How does a small protein hold on to a surface that is greasy in one place and strongly charged a few ångströms away? The site here mixes flat nonpolar patches with a cluster of positively charged arginine and lysine side chains, and a few polar groups lie between them. A binder has to fill the first, pair with the second and satisfy the third, all from one short stretch of helix.

The target is a HEAT repeat domain-containing protein from an Bacteroidota bacterium, and HEAT repeats are pairs of helices stacked side by side. The binder is a 72-residue minibinder. All structures and binding effects described here are computed estimates, and only experiments could confirm them.

Target sequence: MDDYRKALCHQLLAENSKKNVLLIASAIARDEKKIKALVDIMKTESPPLNVRASWVFSVLARSDKEYVLRYFNDLLPLLSPGSPEGMLRNLLQPISVAAVPPPFEGIVFDTCFSFAENKVYPHAVRANAMTVLYRISLRHPPLQKELISFFEQMLMCEHAPSIKARARLLIKKLSKQERMF

Starting binder sequence: MPSRLDSPRGREALEIFFENGVRAANSRGLDPDSLEYRNEVVDDMELSVEEFADYIDVDPEELREYVDERLD

In silico complex, binder last:
Amino acid sequence: MDDYRKALCHQLLAENSKKNVLLIASAIARDEKKIKALVDIMKTESPPLNVRASWVFSVLARSDKEYVLRYFNDLLPLLSPGSPEGMLRNLLQPISVAAVPPPFEGIVFDTCFSFAENKVYPHAVRANAMTVLYRISLRHPPLQKELISFFEQMLMCEHAPSIKARARLLIKKLSKQERMF
Amino acid sequence: MPSRLDSPRGREALEIFFENGVRAANSRGLDPDSLEYRNEVVDDMELSVEEFADYIDVDPEELREYVDERLD
């Protein structure tokens, strides 16, 4: 497995492209030992290796959302303000589609709230963080009113069309939830 | 048969998508020759797909396929 990990690092460094990422993801497929090597690279290596590894992970997670849940303990520490923006971009998208495990909902909510409200982050990071907030609120109805207010404030103050589009979408979804009363 | 994406309205929506993405990347001060710039442009388009699909009355999946092709 150490030999595979070394080969994977070389493959990740060979080319910074979607084509290369797709080839690596295909070669990993559903091989648990290879996936664990990929995750280890994300956790232990420096840019660009960890960022490129997270891109491969995001491709695998799009094919099978269970990878997010299976490796959530490994992913959570990587969702920090100090993490490379490319890694945050690559990890938040699949997390926004997958379910956040209940024990982690509180810390993930706080983390995603901080990403969503801070204009320093890439739009994909912010928008996907907003979606994670929304999805957690589906299991915690009291949060929904707070989120509507937050997204309404963002819509009024934000200039980025993509962030405004996400805010409008999520306000619409949350408003349907509240009308049940 | 031509899609609504090949229509004047569809081409206008796609142009707006691209211009908004370019403005997003420029506002972050990203190097136009960088992968980060390209990612920001394309990510911004992808994030707006549902709204723009509604604006031009097309299936969101058709528009999403167009955006995904630009990721290649």

On the target, the nonpolar patches include Trp55, Ala124, Ala127, Pro161 and Ala165, the positive charges Lys18, Arg89, Arg166 and Arg168, and the polar groups His123 and Ser162. Most of the starting binder's modelled contacts come from its helix 2, with Asn20 and Arg28 contributing from helix 1. This design is the first baseline.

## Phenylalanine in place of Asn39

What happens when a small polar side chain on the binder's helix 2 becomes a large aromatic one? Predicted binding is reduced, so the baseline stays as it is. In the baseline, Asn39 rests against the target's Arg89. With Phe39 the model settles on no reliable arrangement, so there are no new contacts to read. One possible reason is size: the bulky ring may not fit where asparagine did.

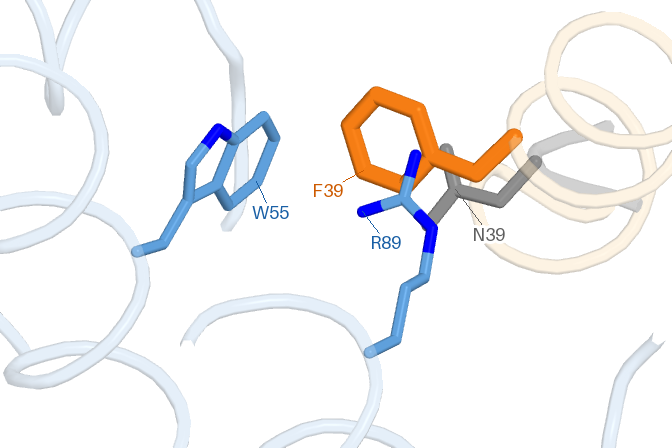
Phenylalanine (orange) in place of the binder's Asn39 (gray), laid onto the baseline's pose, with target residues Trp55 and Arg89 in blue. These views use one predicted model apiece and draw its polar contacts as dashes; only those that persist from model to model count as bonds in the text.

## Isoleucine in place of Ser48

Further along helix 2, can a nonpolar side chain do more than a small hydroxyl? This edit is expected to enhance affinity by a large margin, and Ile48 is carried forward. Ser48 makes only marginal contact with the target's Pro161, Ser162 and Ala165, whereas Ile48 sits firmly against Pro161 and Ser162. Its larger nonpolar surface probably suits the proline. Other contacts shift too: the binder's Glu50 now pairs with Arg166 and touches Leu169, and Glu61 pairs with Lys18, while Leu47 loses Ala124. The gain may therefore not belong to Ile48's own contacts alone.

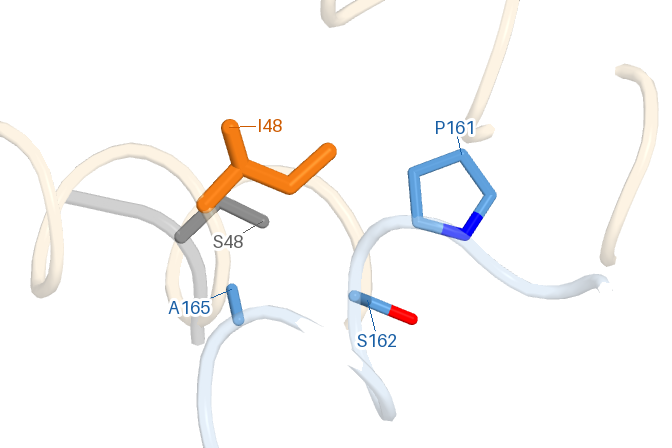
Isoleucine in place of the binder's Ser48, with target residues Pro161, Ser162 and Ala165.

## Proline in place of Asp43

What if a charged side chain in helix 2 gives way to a rigid, uncharged ring? Predicted binding is strongly reduced, and the edit is dropped. Asp43 forms a salt bridge with the target's Arg89 and also touches Ala124. The variant has no dependable pose, so its contacts are unknown. Proline cannot offer the negative charge that Arg89 pairs with, which is a likely part of the loss.

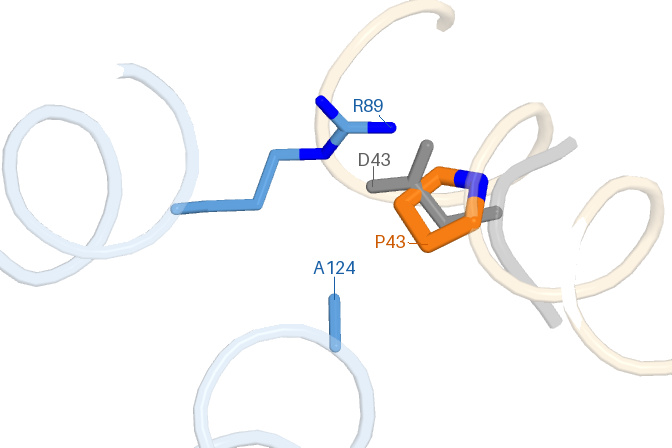
Proline in place of the binder's Asp43, with target residues Arg89 and Ala124.

## Lysine in place of Ile48

Position 48 now holds isoleucine; would a long side chain with a positive charge serve as well? It is expected to reduce affinity greatly, and Ile48 stays. The isoleucine lies against the target's Pro161 and Ser162, and no trustworthy placement emerges for Lys48. The likely trouble is charge: lysine brings a positive group to a spot where a nonpolar one was in contact with proline.

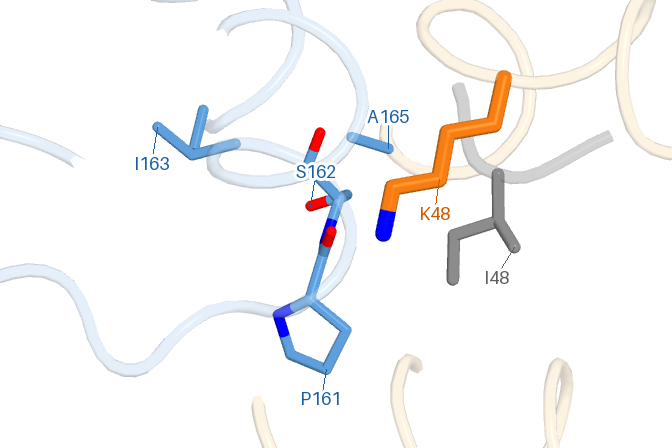
Lysine in place of the binder's Ile48, laid onto the baseline's pose, with target residues Pro161, Ser162, Ile163 and Ala165.

## Methionine in place of Ala24

On helix 1, does a longer nonpolar side chain find something to hold? Predicted binding is much reduced, and Ala24 remains in the baseline. Alanine only grazes the target's His123, and the methionine variant yields no pose worth reading. Size is the simplest inference, since methionine is far larger than alanine and may crowd this part of the interface.

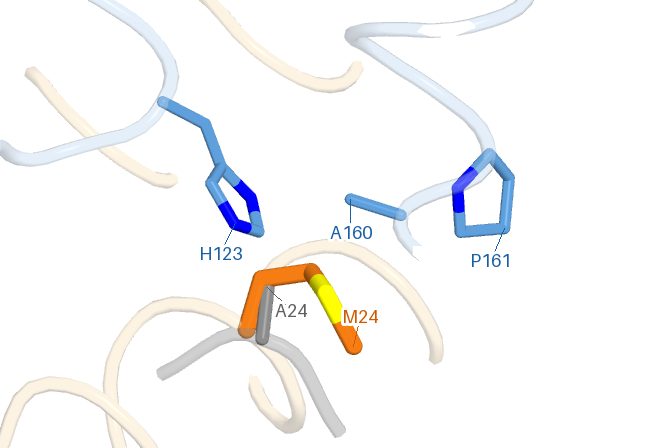
Methionine in place of the binder's Ala24, with target residues His123, Ala160 and Pro161.

## Threonine in place of Asp44

Can a neutral hydroxyl stand in for a carboxylate on helix 2? Not according to the model: the edit is expected to reduce affinity, and it is not kept. Asp44 hydrogen-bonds to the target's His123 and Ser162, while Thr44 hardly reaches either. Elsewhere the binder's Asn20 gains contact with Pro161, and Glu51 with Arg168, yet the ranking still falls. Losing the charged, strongly polar group probably outweighs those gains.

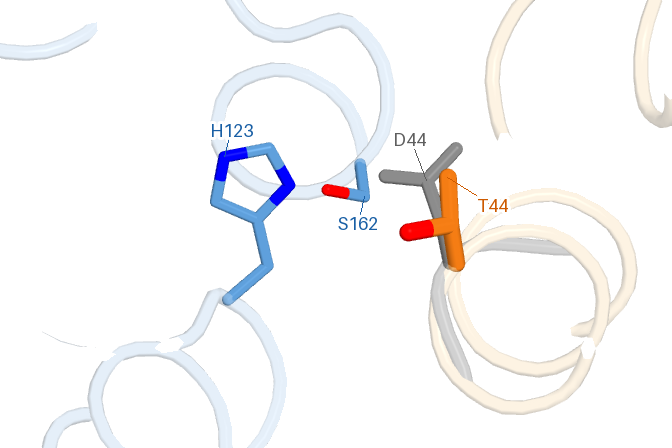
Threonine in place of the binder's Asp44, with target residues His123 and Ser162.

## Histidine in place of Asn20

Back on helix 1, what does an aromatic ring offer in place of an amide? Predicted binding is improved, and His20 joins Ile48 in the baseline. Asn20 has only a glancing contact with the target's Pro161, but His20 rests squarely on it. The larger aromatic surface is a plausible reason, as proline and aromatic rings often pack well together.

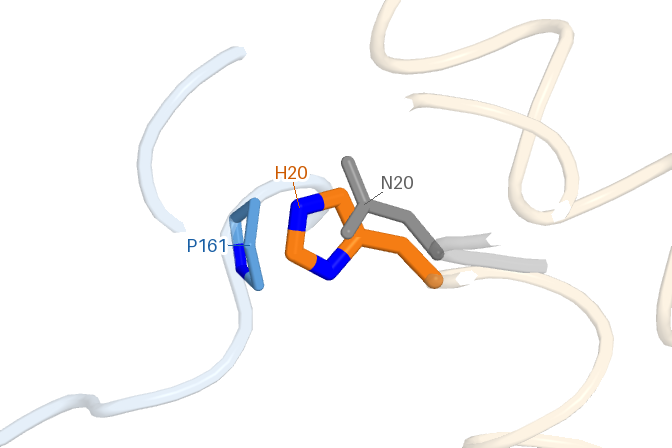
Histidine in place of the binder's Asn20, with target residue Pro161.

## Phenylalanine in place of Glu40

If one aromatic ring can be placed on helix 1, how about another at position 40 of helix 2? Predicted binding is strongly reduced, and Glu40 is retained. The glutamate lies against the target's Pro122. Phe40 has no lasting contact with the target, and the whole binder takes up a different pose. Perhaps the large nonpolar ring is poorly accommodated here, though the contacts do not show what drives the shift.

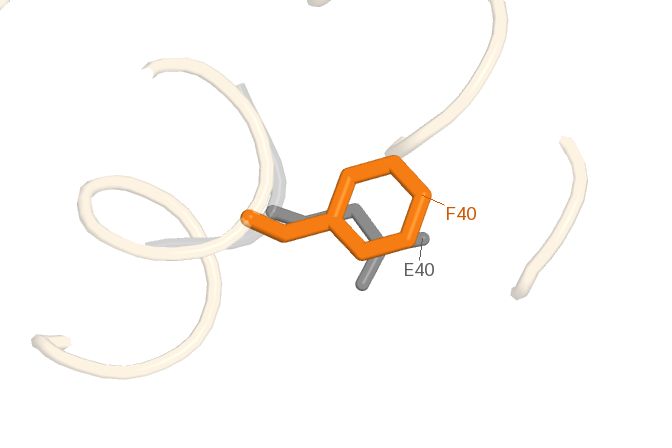
Phenylalanine in place of the binder's Glu40, with the old binder laid onto the new pose and no target residue close enough to be drawn.

## Methionine in place of Leu47

Leucine and methionine are both nonpolar and similar in size, so can they trade places at position 47? The edit is expected to reduce affinity by a wide margin, and Leu47 stays. Leucine touches the target's His123, Ala127 and Ser162, while the variant gives no settled pose to compare. Methionine's longer, unbranched shape may fit less well, but the contacts do not explain so large a drop.

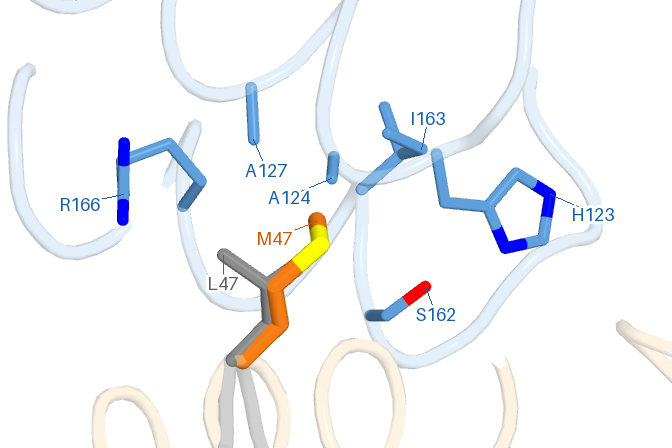
Methionine in place of the binder's Leu47, laid onto the baseline's pose, with target residues His123, Ala124, Ala127, Ser162, Ile163 and Arg166.

## Lysine in place of Glu51

What if the charge at position 51 of helix 2 is reversed? Predicted binding is greatly reduced, and the glutamate is kept. Glu51 forms a salt bridge with the target's Arg168 and touches Ala165. No reliable contacts can be read for Lys51. Charge offers a ready inference: the positive lysine would face an arginine that is positive too.

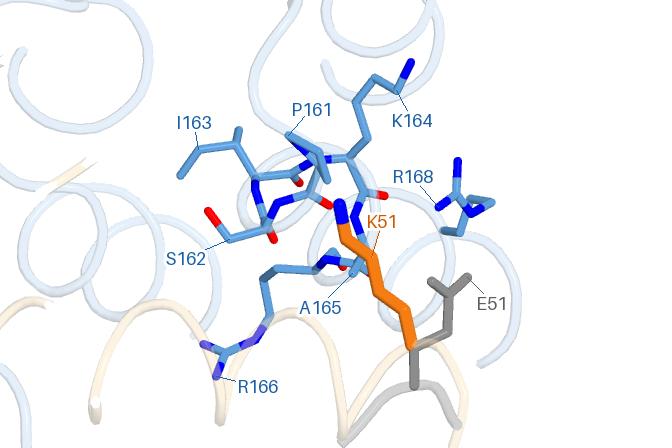
Lysine in place of the binder's Glu51, laid onto the baseline's pose, with target residues Pro161, Ser162, Ile163, Lys164, Ala165, Arg166 and Arg168.

## Isoleucine in place of Leu47

Does it matter where the branch sits on a nonpolar side chain at position 47? It seems to, for predicted binding is improved, and Ile47 joins His20 and Ile48 in the baseline. Leu47 touches the target's His123, Ala127 and Ser162; Ile47 keeps all three and adds Arg166. The binder's Arg64 also comes to rest against Lys18, an unlikely source of the gain since both are positive. A slightly better fit of the branched side chain is the modest inference.

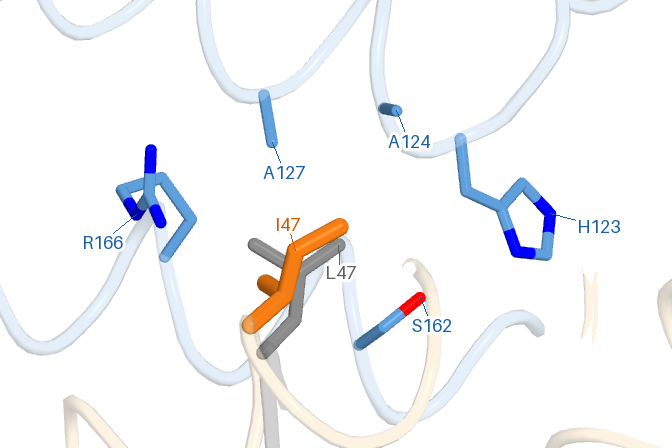
Isoleucine in place of the binder's Leu47, with target residues His123, Ala124, Ala127, Ser162 and Arg166.

## Phenylalanine in place of Asn39, on the current baseline

With three residues changed around it, does position 39 now welcome the aromatic ring? Predicted binding is again reduced, and Asn39 stays. This time the pose can be read: Asn39 and Phe39 both touch the target's Trp55 and Arg89. The recorded difference lies elsewhere, where the binder's Glu36 loses its hydrogen bond to Asn16. The bulkier ring may disturb its surroundings, but its own contacts do not account for the result.

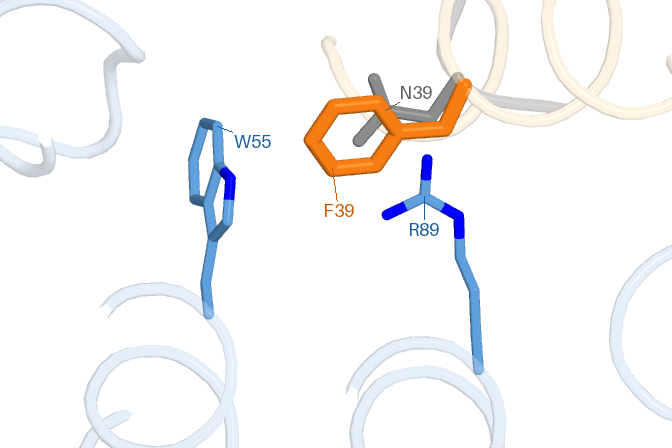
Phenylalanine in place of the binder's Asn39 on the current baseline, with target residues Trp55 and Arg89.

## Aspartate in place of Glu62

On helix 3, what does it cost to shorten an acidic side chain while keeping its charge? Predicted binding is essentially unchanged, and the baseline keeps Glu62. Neither the glutamate nor the aspartate has a steady contact with the target. With the same charge and no partner to lose, a neutral result is unsurprising.

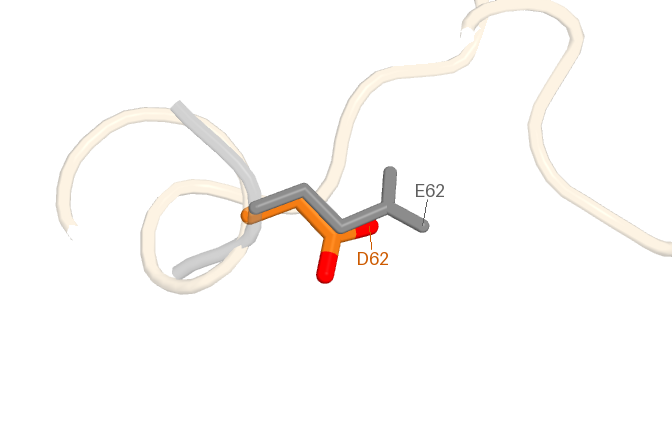
Aspartate in place of the binder's Glu62, with no target residue close enough to be drawn.

## Isoleucine in place of Glu51

Position 51 also lies near nonpolar surface, so could a nonpolar side chain replace the charge? The edit is expected to reduce affinity severely, and Glu51 stays again. The glutamate touches the target's Ala165 and Arg168 and forms a salt bridge with the arginine. Ile51 keeps Ala165 but loses Arg168 altogether. The missing negative charge is the likely reason.

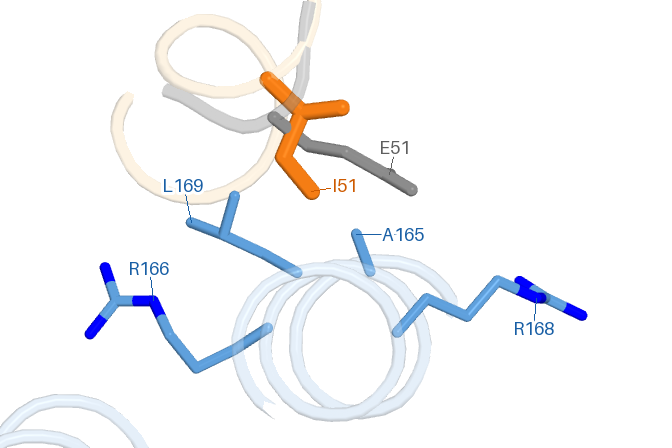
Isoleucine in place of the binder's Glu51, with target residues Ala165, Arg166, Arg168 and Leu169.

## Methionine in place of Leu35

Is methionine a fair exchange for leucine at position 35, near the start of helix 2? Here predicted binding is unchanged, and Leu35 remains by default. Both side chains touch the target's Asn16, Ser17 and Trp55. Since both are nonpolar and similar in size, this spot apparently accepts either.

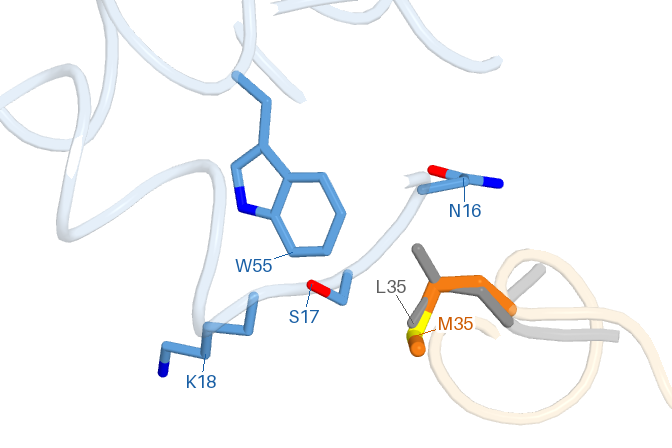
Methionine in place of the binder's Leu35, with target residues Asn16, Ser17, Lys18 and Trp55.

## Asparagine in place of Ile47

Finally for position 47, can a polar amide do the work of a branched nonpolar side chain? Predicted binding is sharply reduced, and Ile47 is kept. The isoleucine touches the target's His123, Ala127, Ser162 and Arg166, while Asn47 leaves the model without a dependable pose. Asparagine's polarity probably suits the contact with Ala127 poorly.

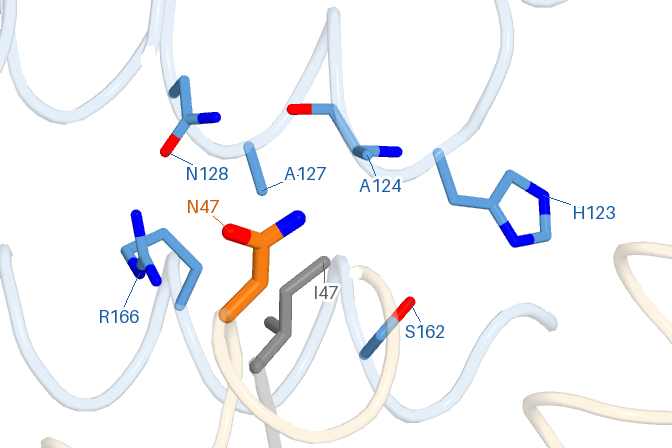
Asparagine in place of the binder's Ile47, with target residues His123, Ala124, Ala127, Asn128, Ser162 and Arg166.

## What this target wants

The best design overall is the baseline as it now stands, with His20, Ile47 and Ile48 replacing Asn20, Leu47 and Ser48. Its predicted binding is far better than that of the starting design.

Final binder sequence: MPSRLDSPRGREALEIFFEHGVRAANSRGLDPDSLEYRNEVVDDMEIIVEEFADYIDVDPEELREYVDERLD

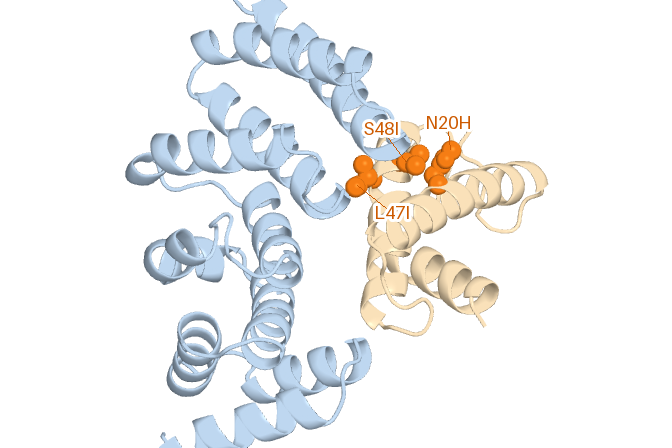
The whole final complex, with the target in pale blue, the binder in pale orange and the side chains that differ from the start as orange spheres.

What do the predictions favor at this site? First, nonpolar side chains in the middle of the binder's helix 2. Position 48 favors isoleucine over serine or lysine against the target's Pro161 and Ser162. Position 47 favors isoleucine, then leucine; methionine and asparagine both fare much worse, so being nonpolar is not enough there. Position 35, beside Trp55, takes leucine or methionine equally well.

Second, negative charge facing the target's arginines. Glu51 pairs with Arg168, and neither lysine nor isoleucine replaces it. Asp43 pairs with Arg89, although only proline was tried there, so the value of its charge is not isolated. Glu50 with Arg166 and Glu61 with Lys18 look helpful, but both pairings appeared alongside Ile48 and were never tested alone. Asp44 serves the polar groups of His123 and Ser162 better than threonine does.

Third, a fitting surface on helix 1. Histidine at position 20 covers Pro161 better than asparagine, while Arg28 pairs with the target's Glu85 and was left untested.

What is best avoided? The predictions disfavor phenylalanine at positions 39 and 40, methionine at position 24, a positive charge at 48 or 51, and proline at 43. Away from the contacts, as at position 62, a conservative edit changes little, so effort is better spent where the binder touches the target.